The target was a SWIB domain-containing protein from Verrucomicrobiota, possibly a single domain of it: MGEESSQTKTKRQPSAAFSKPVQPDEKLAAIIGHEPLPRTEITRKLWEYIRSHNLQDPAQKTFIKADDKLKEVFDGRDRVNMFEMTKLVFNHVSK

The starting binder was a nanobody, numbered here sequentially along its chain: QVQLQESGGGTVQPGGSLKLSCSAAPEYFVLFSRVGWFRQAPGQEREFVAGIRLRVPITYYADSVKGRFTISRDNAMNAVYLQMNSVKAEDTAVYYCAAVSLDKKGIKEEDFAYWGQGTQVTVSS

Structure prediction before any mutation:
């Protein structure tokens, strides 16, 4: 009979690369701070910022409207879909 | 903590329909490349049911559910649905929502890093 502990250790966690802290650049750091963070923490802090600044488009809640700080991260774009936003944000971190 | 939340499970008669939902907070949902449904009946191995790519909604189905189940993404919400039609006794199982992180592109079970707690579907015979 196999031991319960080895079965409960199945790979249900994010990949090791996705869990490692990454360094925000200056543009992203203006929003979430300079501390290296795992990608899950970066998106969590980013969404805290989005909610607190009412940056979701109320007509299409999957779209994010850029304020001045987010516009730097969005490469000058005023409005992006949240999946595209995540791609843009991760261009502003270093391994 | 990343959490996938399943809902919509329950008891349904053979030939009936049930709709399962899988959601996550948007800050986590945007970290997924794919979402899928797996199921596990008592005494059986967990098996793939259906999957969807979130950016380009290409769908995948196990042969046992093709034509009966439909996986979809809500355009306005951070949710994925499994519409189960023409259900059979063999569909009785715990259904798990699972997600593949952005850095992976597969739909094999080993690619799924995030898992829900499961929701029971019982098809009464």
């Amino acid at each position: 009979m196999g031991e319960e502990s080895s079965q409960t250790k199945t790979k249900r966690q994010p990949s090791a690369a996705f869990s490692k802290p990454v360094q925000p650049d200056e543009k992203l750091a203006a929003i979430i701070g300079h501390e290296p963070l795992p990608r899950t923490e970066i998106t969590r802090k980013l969404w805290e910022y989005i909610r607190s600044h009412n940056l979701q488009d109320p007509a299409q809640k999957t779209f994010i409207k850029a304020d001045d700080k987010l516009k730097e991260v969005f490469d000058g774009r005023d409005r992006v879909n949240m999946f595209e936003m995540t791609k843009l944000v991760f261009n502003h971190v270093s391994k | 903590q990343v959490q996938l939340q399943e809902s919509g499970g329950g008891t349904v008669q053979p030939g009936g329909s049930l709709k399962l939902s899988c959601s996550a907070a948007p800050e986590y949902f945007v970290l997924f490349s794919r979402v899928g449904w797996f199921r596990q009946a008592p005494g059986q191995e967990r098996e793939f049911v259906a999957g969807i790519r979130l950016r380009v909604p290409i769908t995948y189905y196990a042969d046992s559910v093709k034509g009966r189940f439909t996986i979809s993404r809500d355009n306005a919400m951070n949710a994925v649905y499994l519409q189960m039609n023409s259900v059979k006794a063999e569909d009785t199982a715990v259904y798990y929502c699972a997600a593949v992180s952005l850095d992976k592109k597969g739909i094999k079970e080993e690619d799924f890093a995030y898992w829900g707690q499961g929701t029971q579907v019982t098809v009464s015979s």

The site was largely helical. The nanobody's CDR1 loop lay across the target's Thr43, Trp47, Met82 and Phe83, while CDR3 approached its Pro14 and Phe18. Every structure and binding outcome here was computed, and nothing was measured. Mutations always refer to the nanobody, and the starting sequence served as the first lead.

Changing proline 26 to phenylalanine was predicted to impair binding severely. Pro26, in CDR1, had rested against the target's Trp47, and the mutant could not be placed reliably. Proline restricts the backbone, so the loop may have lost a shape it needed.

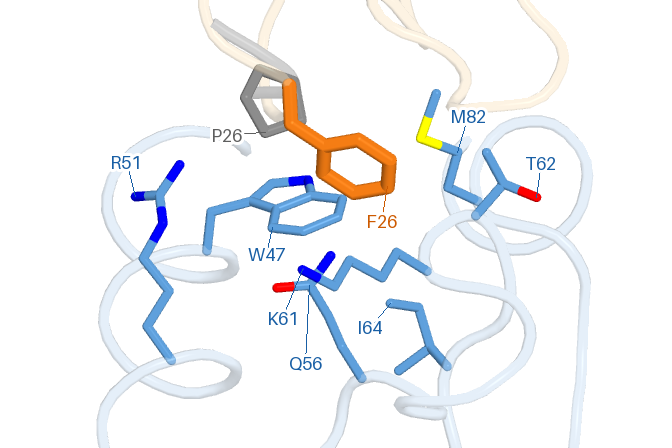
Proline 26 to phenylalanine, overlaid on the earlier pose near the target's Trp47 and Met82, with the old side chain gray, the new one orange and target residues blue. These views use one predicted model apiece and draw its polar contacts as dashes; a bond that most other predictions lack is treated as absent in the text.

With glutamate 27 to tyrosine, predicted affinity decreased. Glu27 had packed against the target's Thr43, Arg44 and Trp47, made a backbone hydrogen bond to Thr43 and formed a salt bridge with Arg51. The mutant's pose was uncertain, but a neutral ring cannot replace that charge pairing, which probably mattered.

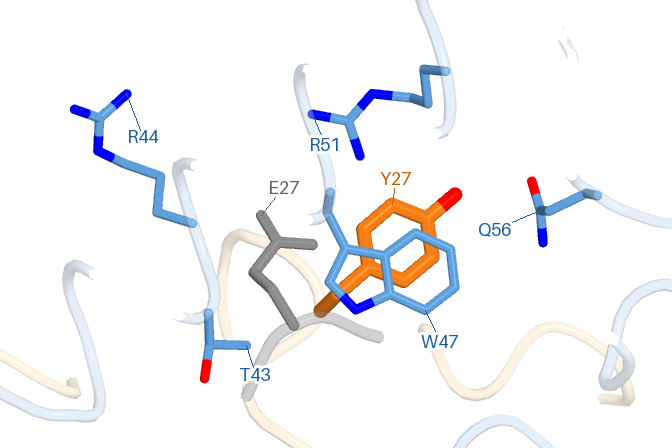
Glutamate 27 to tyrosine, with the target's Thr43, Arg44, Trp47 and Arg51.

A design combining arginine 55 to tyrosine with aspartate 103 to glutamate ranked about level with the current lead and was not kept. In CDR2, Tyr55 packed against the target's Phe83 and Lys87, where arginine had only grazed Lys87. In CDR3, Glu103 still touched the target's Ser15 and Phe18 but lost the hydrogen bond to Ser15. The pose shifted, bringing Phe29 onto the target's Met82 and Tyr114 off its Pro14, so gains and losses may have cancelled.

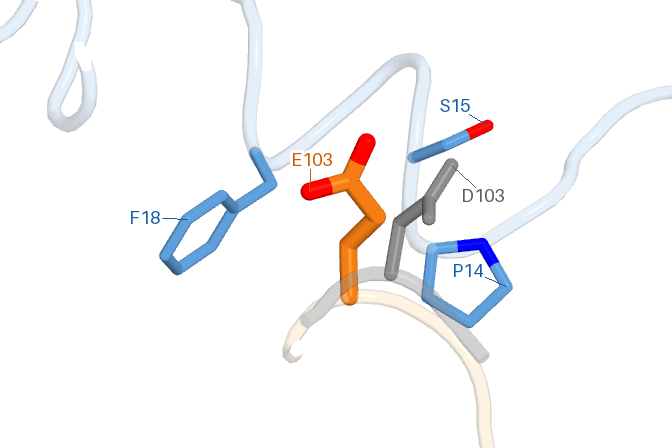
Aspartate 103 to glutamate beside the target's Pro14, Ser15 and Phe18, with the old binder overlaid on the new pose.

Glutamate 27 to histidine, together with tyrosine 114 to leucine, ranked far worse. No dependable pose emerged. The design gave up both the acid facing the target's Arg51 and the CDR3 ring against its Pro14, and either loss could have contributed.

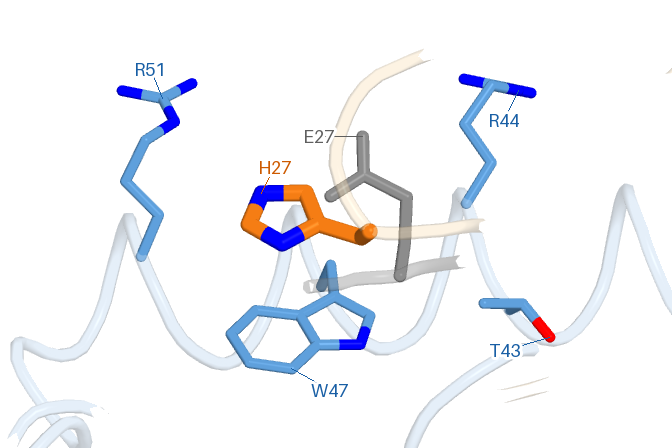
Glutamate 27 to histidine, with the target's Arg44, Trp47 and Arg51.

Predicted affinity fell sharply with glutamate 27 to alanine plus phenylalanine 29 to histidine. The complex could not be modelled with confidence. Alanine offered no charge to the target's Arg51, and histidine was a more polar partner for its Phe83 than Phe29 had been.

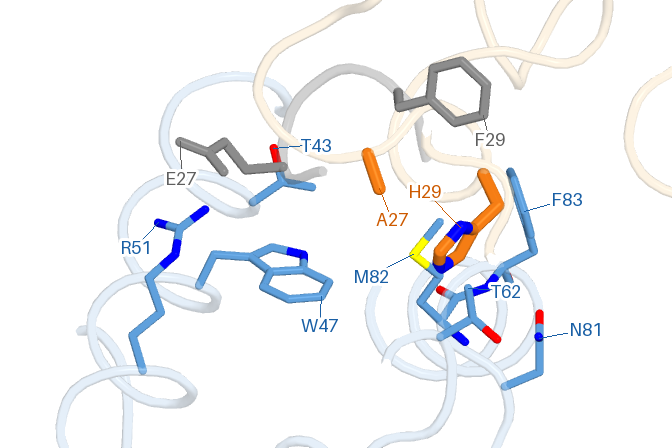
Glutamate 27 to alanine and phenylalanine 29 to histidine, overlaid on the earlier pose near the target's Arg51 and Phe83.

The pairing of phenylalanine 29 to lysine and aspartate 103 to asparagine was predicted to bind worse, and its placement was unclear. Lysine put a charge where a ring had met the target's Phe83, a plausible cost. Asparagine kept the shape of Asp103, which had lain against the target's Ser15 and Phe18, but removed its charge.

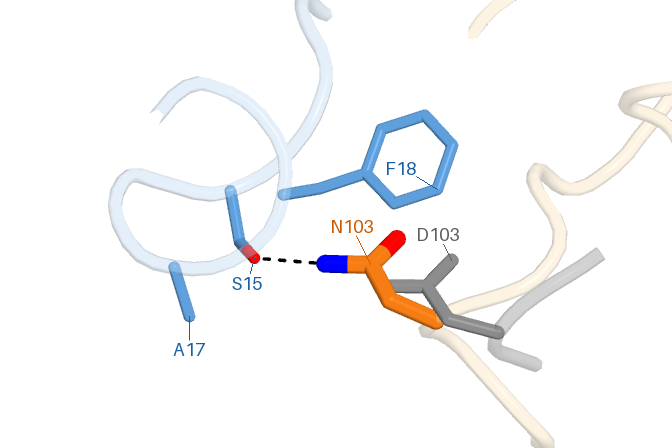
Aspartate 103 to asparagine, with the target's Ser15, Ala17 and Phe18.

Valine 30 to histidine with phenylalanine 32 to tyrosine was predicted to bind much worse. Val30 had nestled against the target's Met82, Phe83 and Thr86, whereas Phe32 had no consistent contact. A larger, polar ring may fit that mostly greasy patch poorly, though no reliable pose was available to show it.

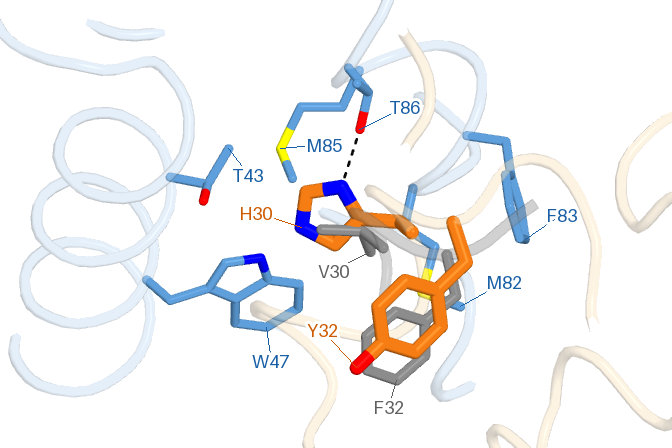
Valine 30 to histidine and phenylalanine 32 to tyrosine, with the target's Met82, Phe83 and Thr86.

Phenylalanine 29 to valine, combined with alanine 113 to aspartate, was predicted to improve binding. Val29 preserved the hydrophobic contact with the target's Phe83. In CDR3, Ala113 had packed on the target's Pro14, while Asp113 only brushed the stretch from Arg12 to Ser15. An acid might suit that basic neighbourhood, but the contacts did not clearly explain the gain. Both mutations entered the current lead.

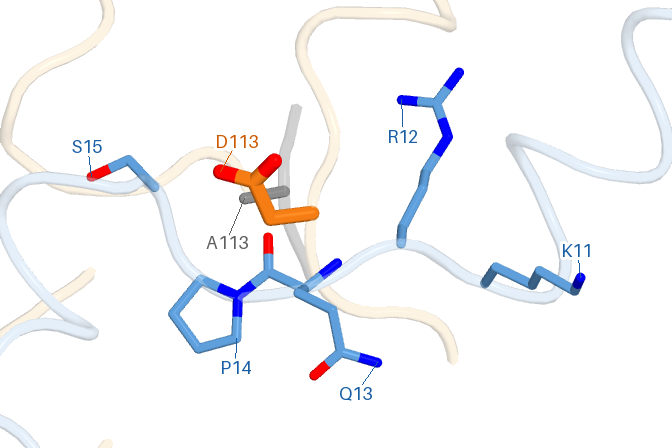
Alanine 113 to aspartate, beside the target's Lys11 through Ser15.

Predicted affinity increased with tyrosine 114 to tryptophan, which was carried forward. In the current lead, Tyr114 had only skimmed the target's Pro14 and Thr40. Trp114 packed against its Phe18, suggesting that the larger ring reached hydrophobic surface that tyrosine missed.

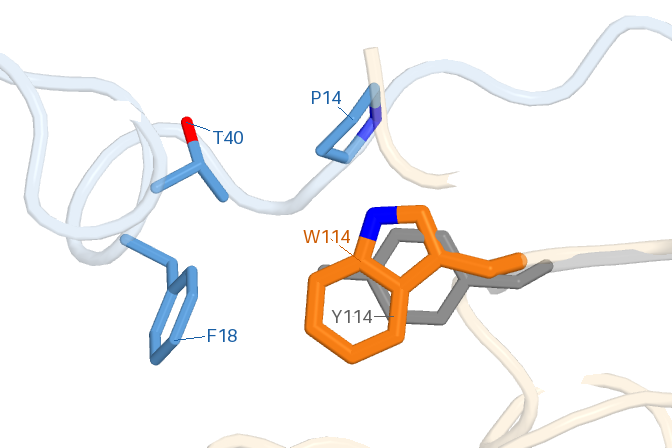
Tyrosine 114 to tryptophan, with the target's Pro14, Phe18 and Thr40.

Leucine 31 to glutamate ranked far below the current lead and left the pose unresolved. Leu31, in CDR1, had sat among the target's Phe18, Thr40, Thr43 and Phe90. Burying a carboxylate there would mean stripping away its water, a likely reason for the drop.

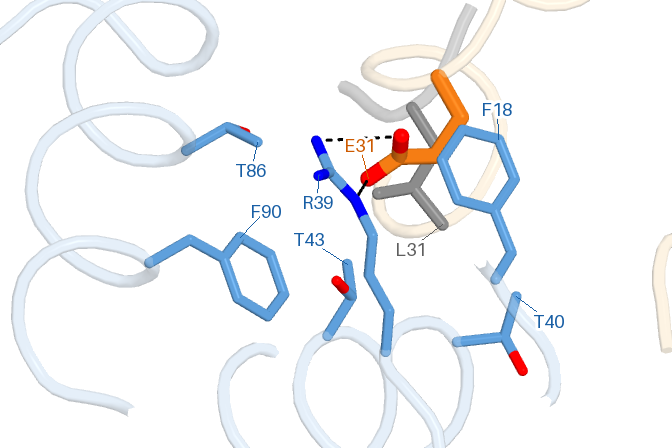
Leucine 31 to glutamate, among the target's Phe18, Thr40, Thr43 and Phe90.

A design carrying proline 26 to alanine and tryptophan 114 to isoleucine was predicted to bind far worse. Ala26 still touched the target's Trp47, but Ile114 lost its Phe18 and found no stable partner. The missing ring, a looser CDR1 or both could have been responsible.

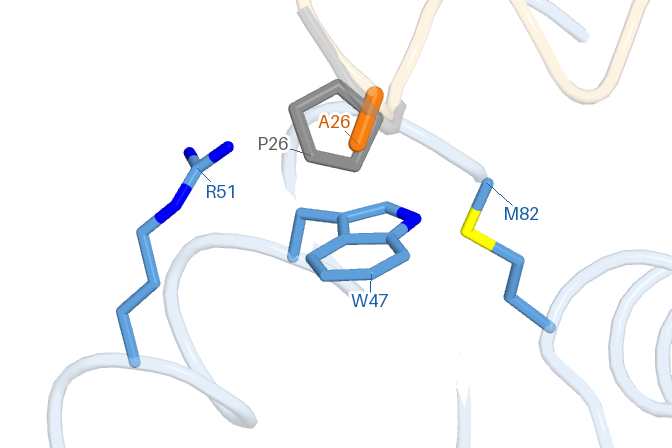
Proline 26 to alanine, with the target's Trp47, Arg51 and Met82.

Proline 26 to glutamine plus valine 30 to tryptophan also ranked much worse. Gln26 stayed on the target's Trp47. Trp30 kept the target's Met82 but traded Thr43 and Thr86 for Trp47 and Phe83. Nearby, Tyr28 gained the target's Thr40, Glu27 stopped packing on its Thr43 and Val29 left its Phe83. Added bulk or the loss of proline seemed to have rearranged the loop.

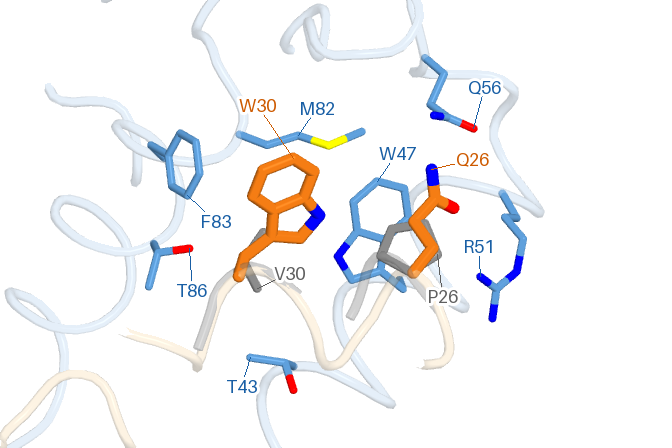
Valine 30 to tryptophan and proline 26 to glutamine, with the target's Thr43, Trp47, Met82 and Phe83.

Arginine 55 to isoleucine with aspartate 103 to glycine left predicted affinity essentially unchanged, and neither was retained. Ile55 packed on the target's Phe83 as arginine had, without placing a positive charge near its Lys87. Gly103 lost contact with the target's Phe18. The effects may have offset each other, or both may have been small.

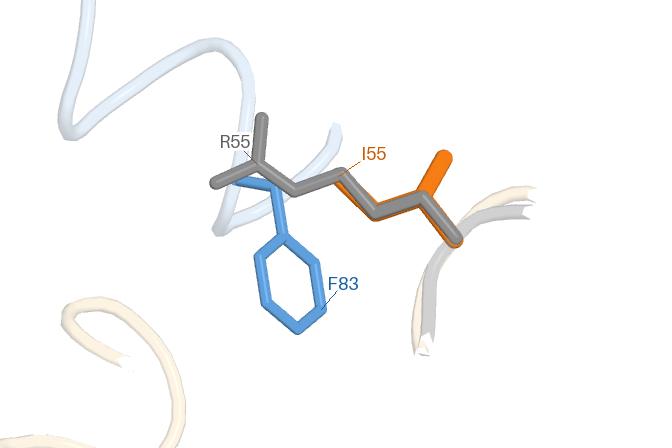
Arginine 55 to isoleucine beside the target's Phe83, with the old binder overlaid on the new pose.

Valine 29 to phenylalanine, alongside proline 57 to glycine, ranked better and became the current lead. The restored Phe29 covered the target's Met82 as well as Phe83. Position 57 made no lasting contact in either form, but glycine may have let CDR2 settle differently, since Arg55 gained a salt bridge with the target's Glu84. Framework Asn75 replaced Met77 against the target's Phe83, and Val30 left its Thr43. Neither mutation could be credited alone.

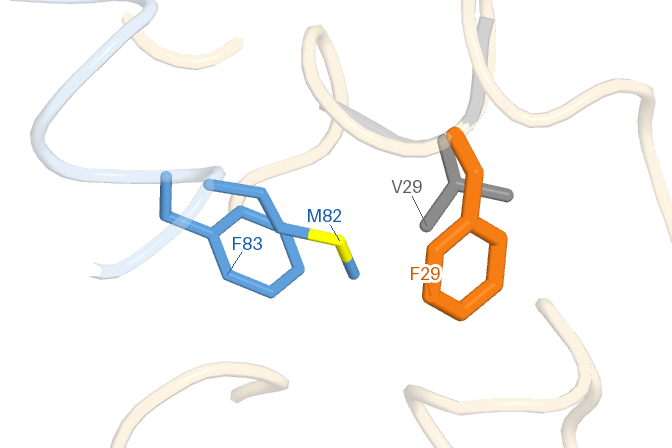
Valine 29 to phenylalanine, with the target's Met82 and Phe83.

Leucine 31 to aspartate with arginine 55 to alanine was predicted to impair binding greatly, and no trustworthy pose was found. As with glutamate, an acid replaced the leucine lying between the target's Phe18 and Phe90. Alanine also removed the charge that had paired with the target's Glu84.

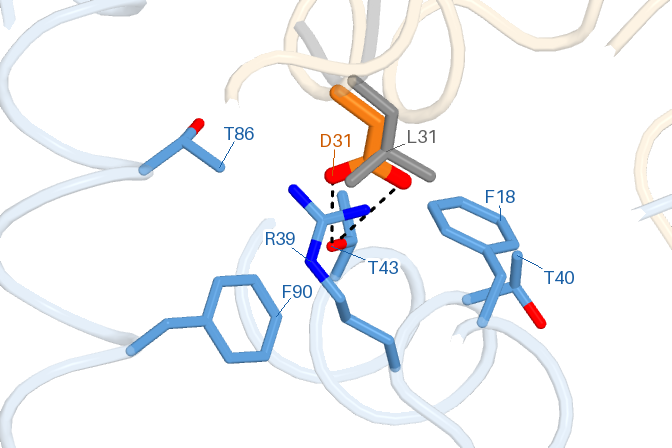
Leucine 31 to aspartate, among the target's Phe18, Thr40, Thr43 and Phe90.

Predicted affinity decreased steeply with phenylalanine 29 to proline and leucine 102 to isoleucine. The binder's position was again uncertain. Proline removed the ring on the target's Met82 and Phe83 and may have bent CDR1. Isoleucine branches nearer the backbone and might not reproduce the fit of Leu102 against the target's Phe18 and Phe90.

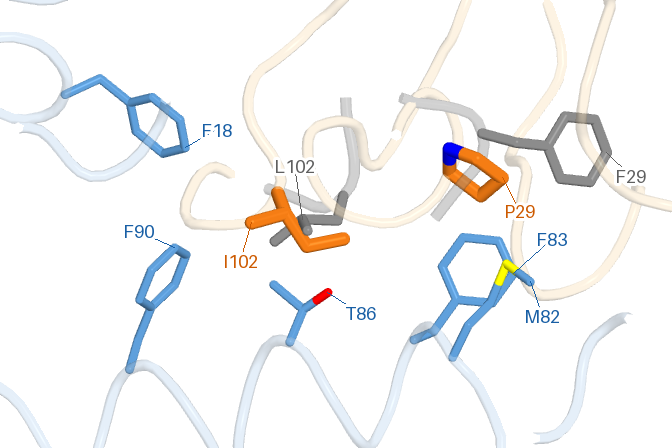
Leucine 102 to isoleucine and phenylalanine 29 to proline, with the target's Phe18, Met82, Phe83 and Phe90.

Phenylalanine 32 to tryptophan plus aspartate 113 to asparagine ranked far worse. Trp32 only grazed the target's Phe83, as Phe32 had. Asp113 had by then settled against the target's Pro14, whereas Asn113 merely brushed Gln13 through Ser15. Leu102 gained the target's Thr86. These modest changes did not account for so large a drop.

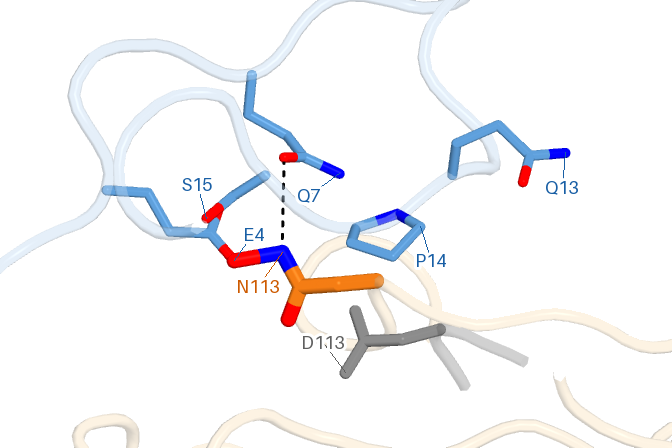
Aspartate 113 to asparagine, with the target's Gln13, Pro14 and Ser15.

The best design was predicted to bind far better than the start, with a confidently modelled interface. It carried proline 57 to glycine, alanine 113 to aspartate and tyrosine 114 to tryptophan: QVQLQESGGGTVQPGGSLKLSCSAAPEYFVLFSRVGWFRQAPGQEREFVAGIRLRVGITYYADSVKGRFTISRDNAMNAVYLQMNSVKAEDTAVYYCAAVSLDKKGIKEEDFDWWGQGTQVTVSS

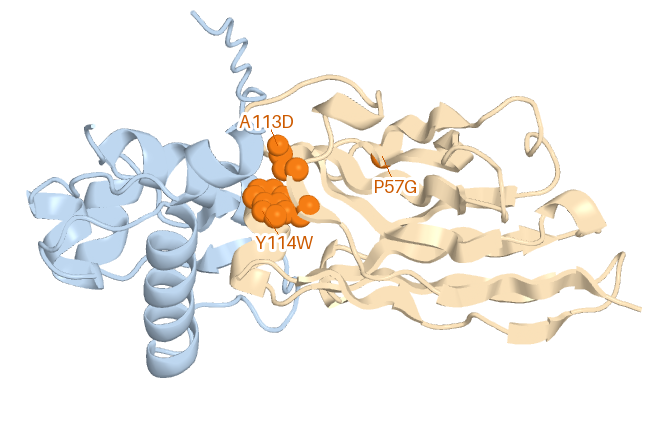
The final complex, with the target pale blue, the binder pale orange and side chains that differ from the start as orange spheres.

For this target, the predictions favor a largely hydrophobic CDR1 with one well-placed acid. That means Pro26 against the target's Trp47, Glu27 paired with its Arg51, nonpolar Phe29 on its Met82 and Phe83, a compact Val30 beside Trp47 and Met82, and Leu31 between Phe18 and Phe90. In CDR3, they favor Leu102 on those same two rings, Asp113 by the target's Pro14 and tryptophan at 114, although the Trp114 contact with Phe18 was not evident in the final model. Arg55 and Asp103 ended in salt bridges with the target's Glu84 and Arg39, but both positions had tolerated paired substitutions in earlier leads.

The clearest changes to avoid are an acid at 31, an aromatic ring in place of Pro26 and loss of the glutamate at 27. Polar residues or proline at 29, bulky rings at 30 or larger ones at 32, and aliphatic side chains at 114 also look unfavorable, though that evidence came only from paired mutations.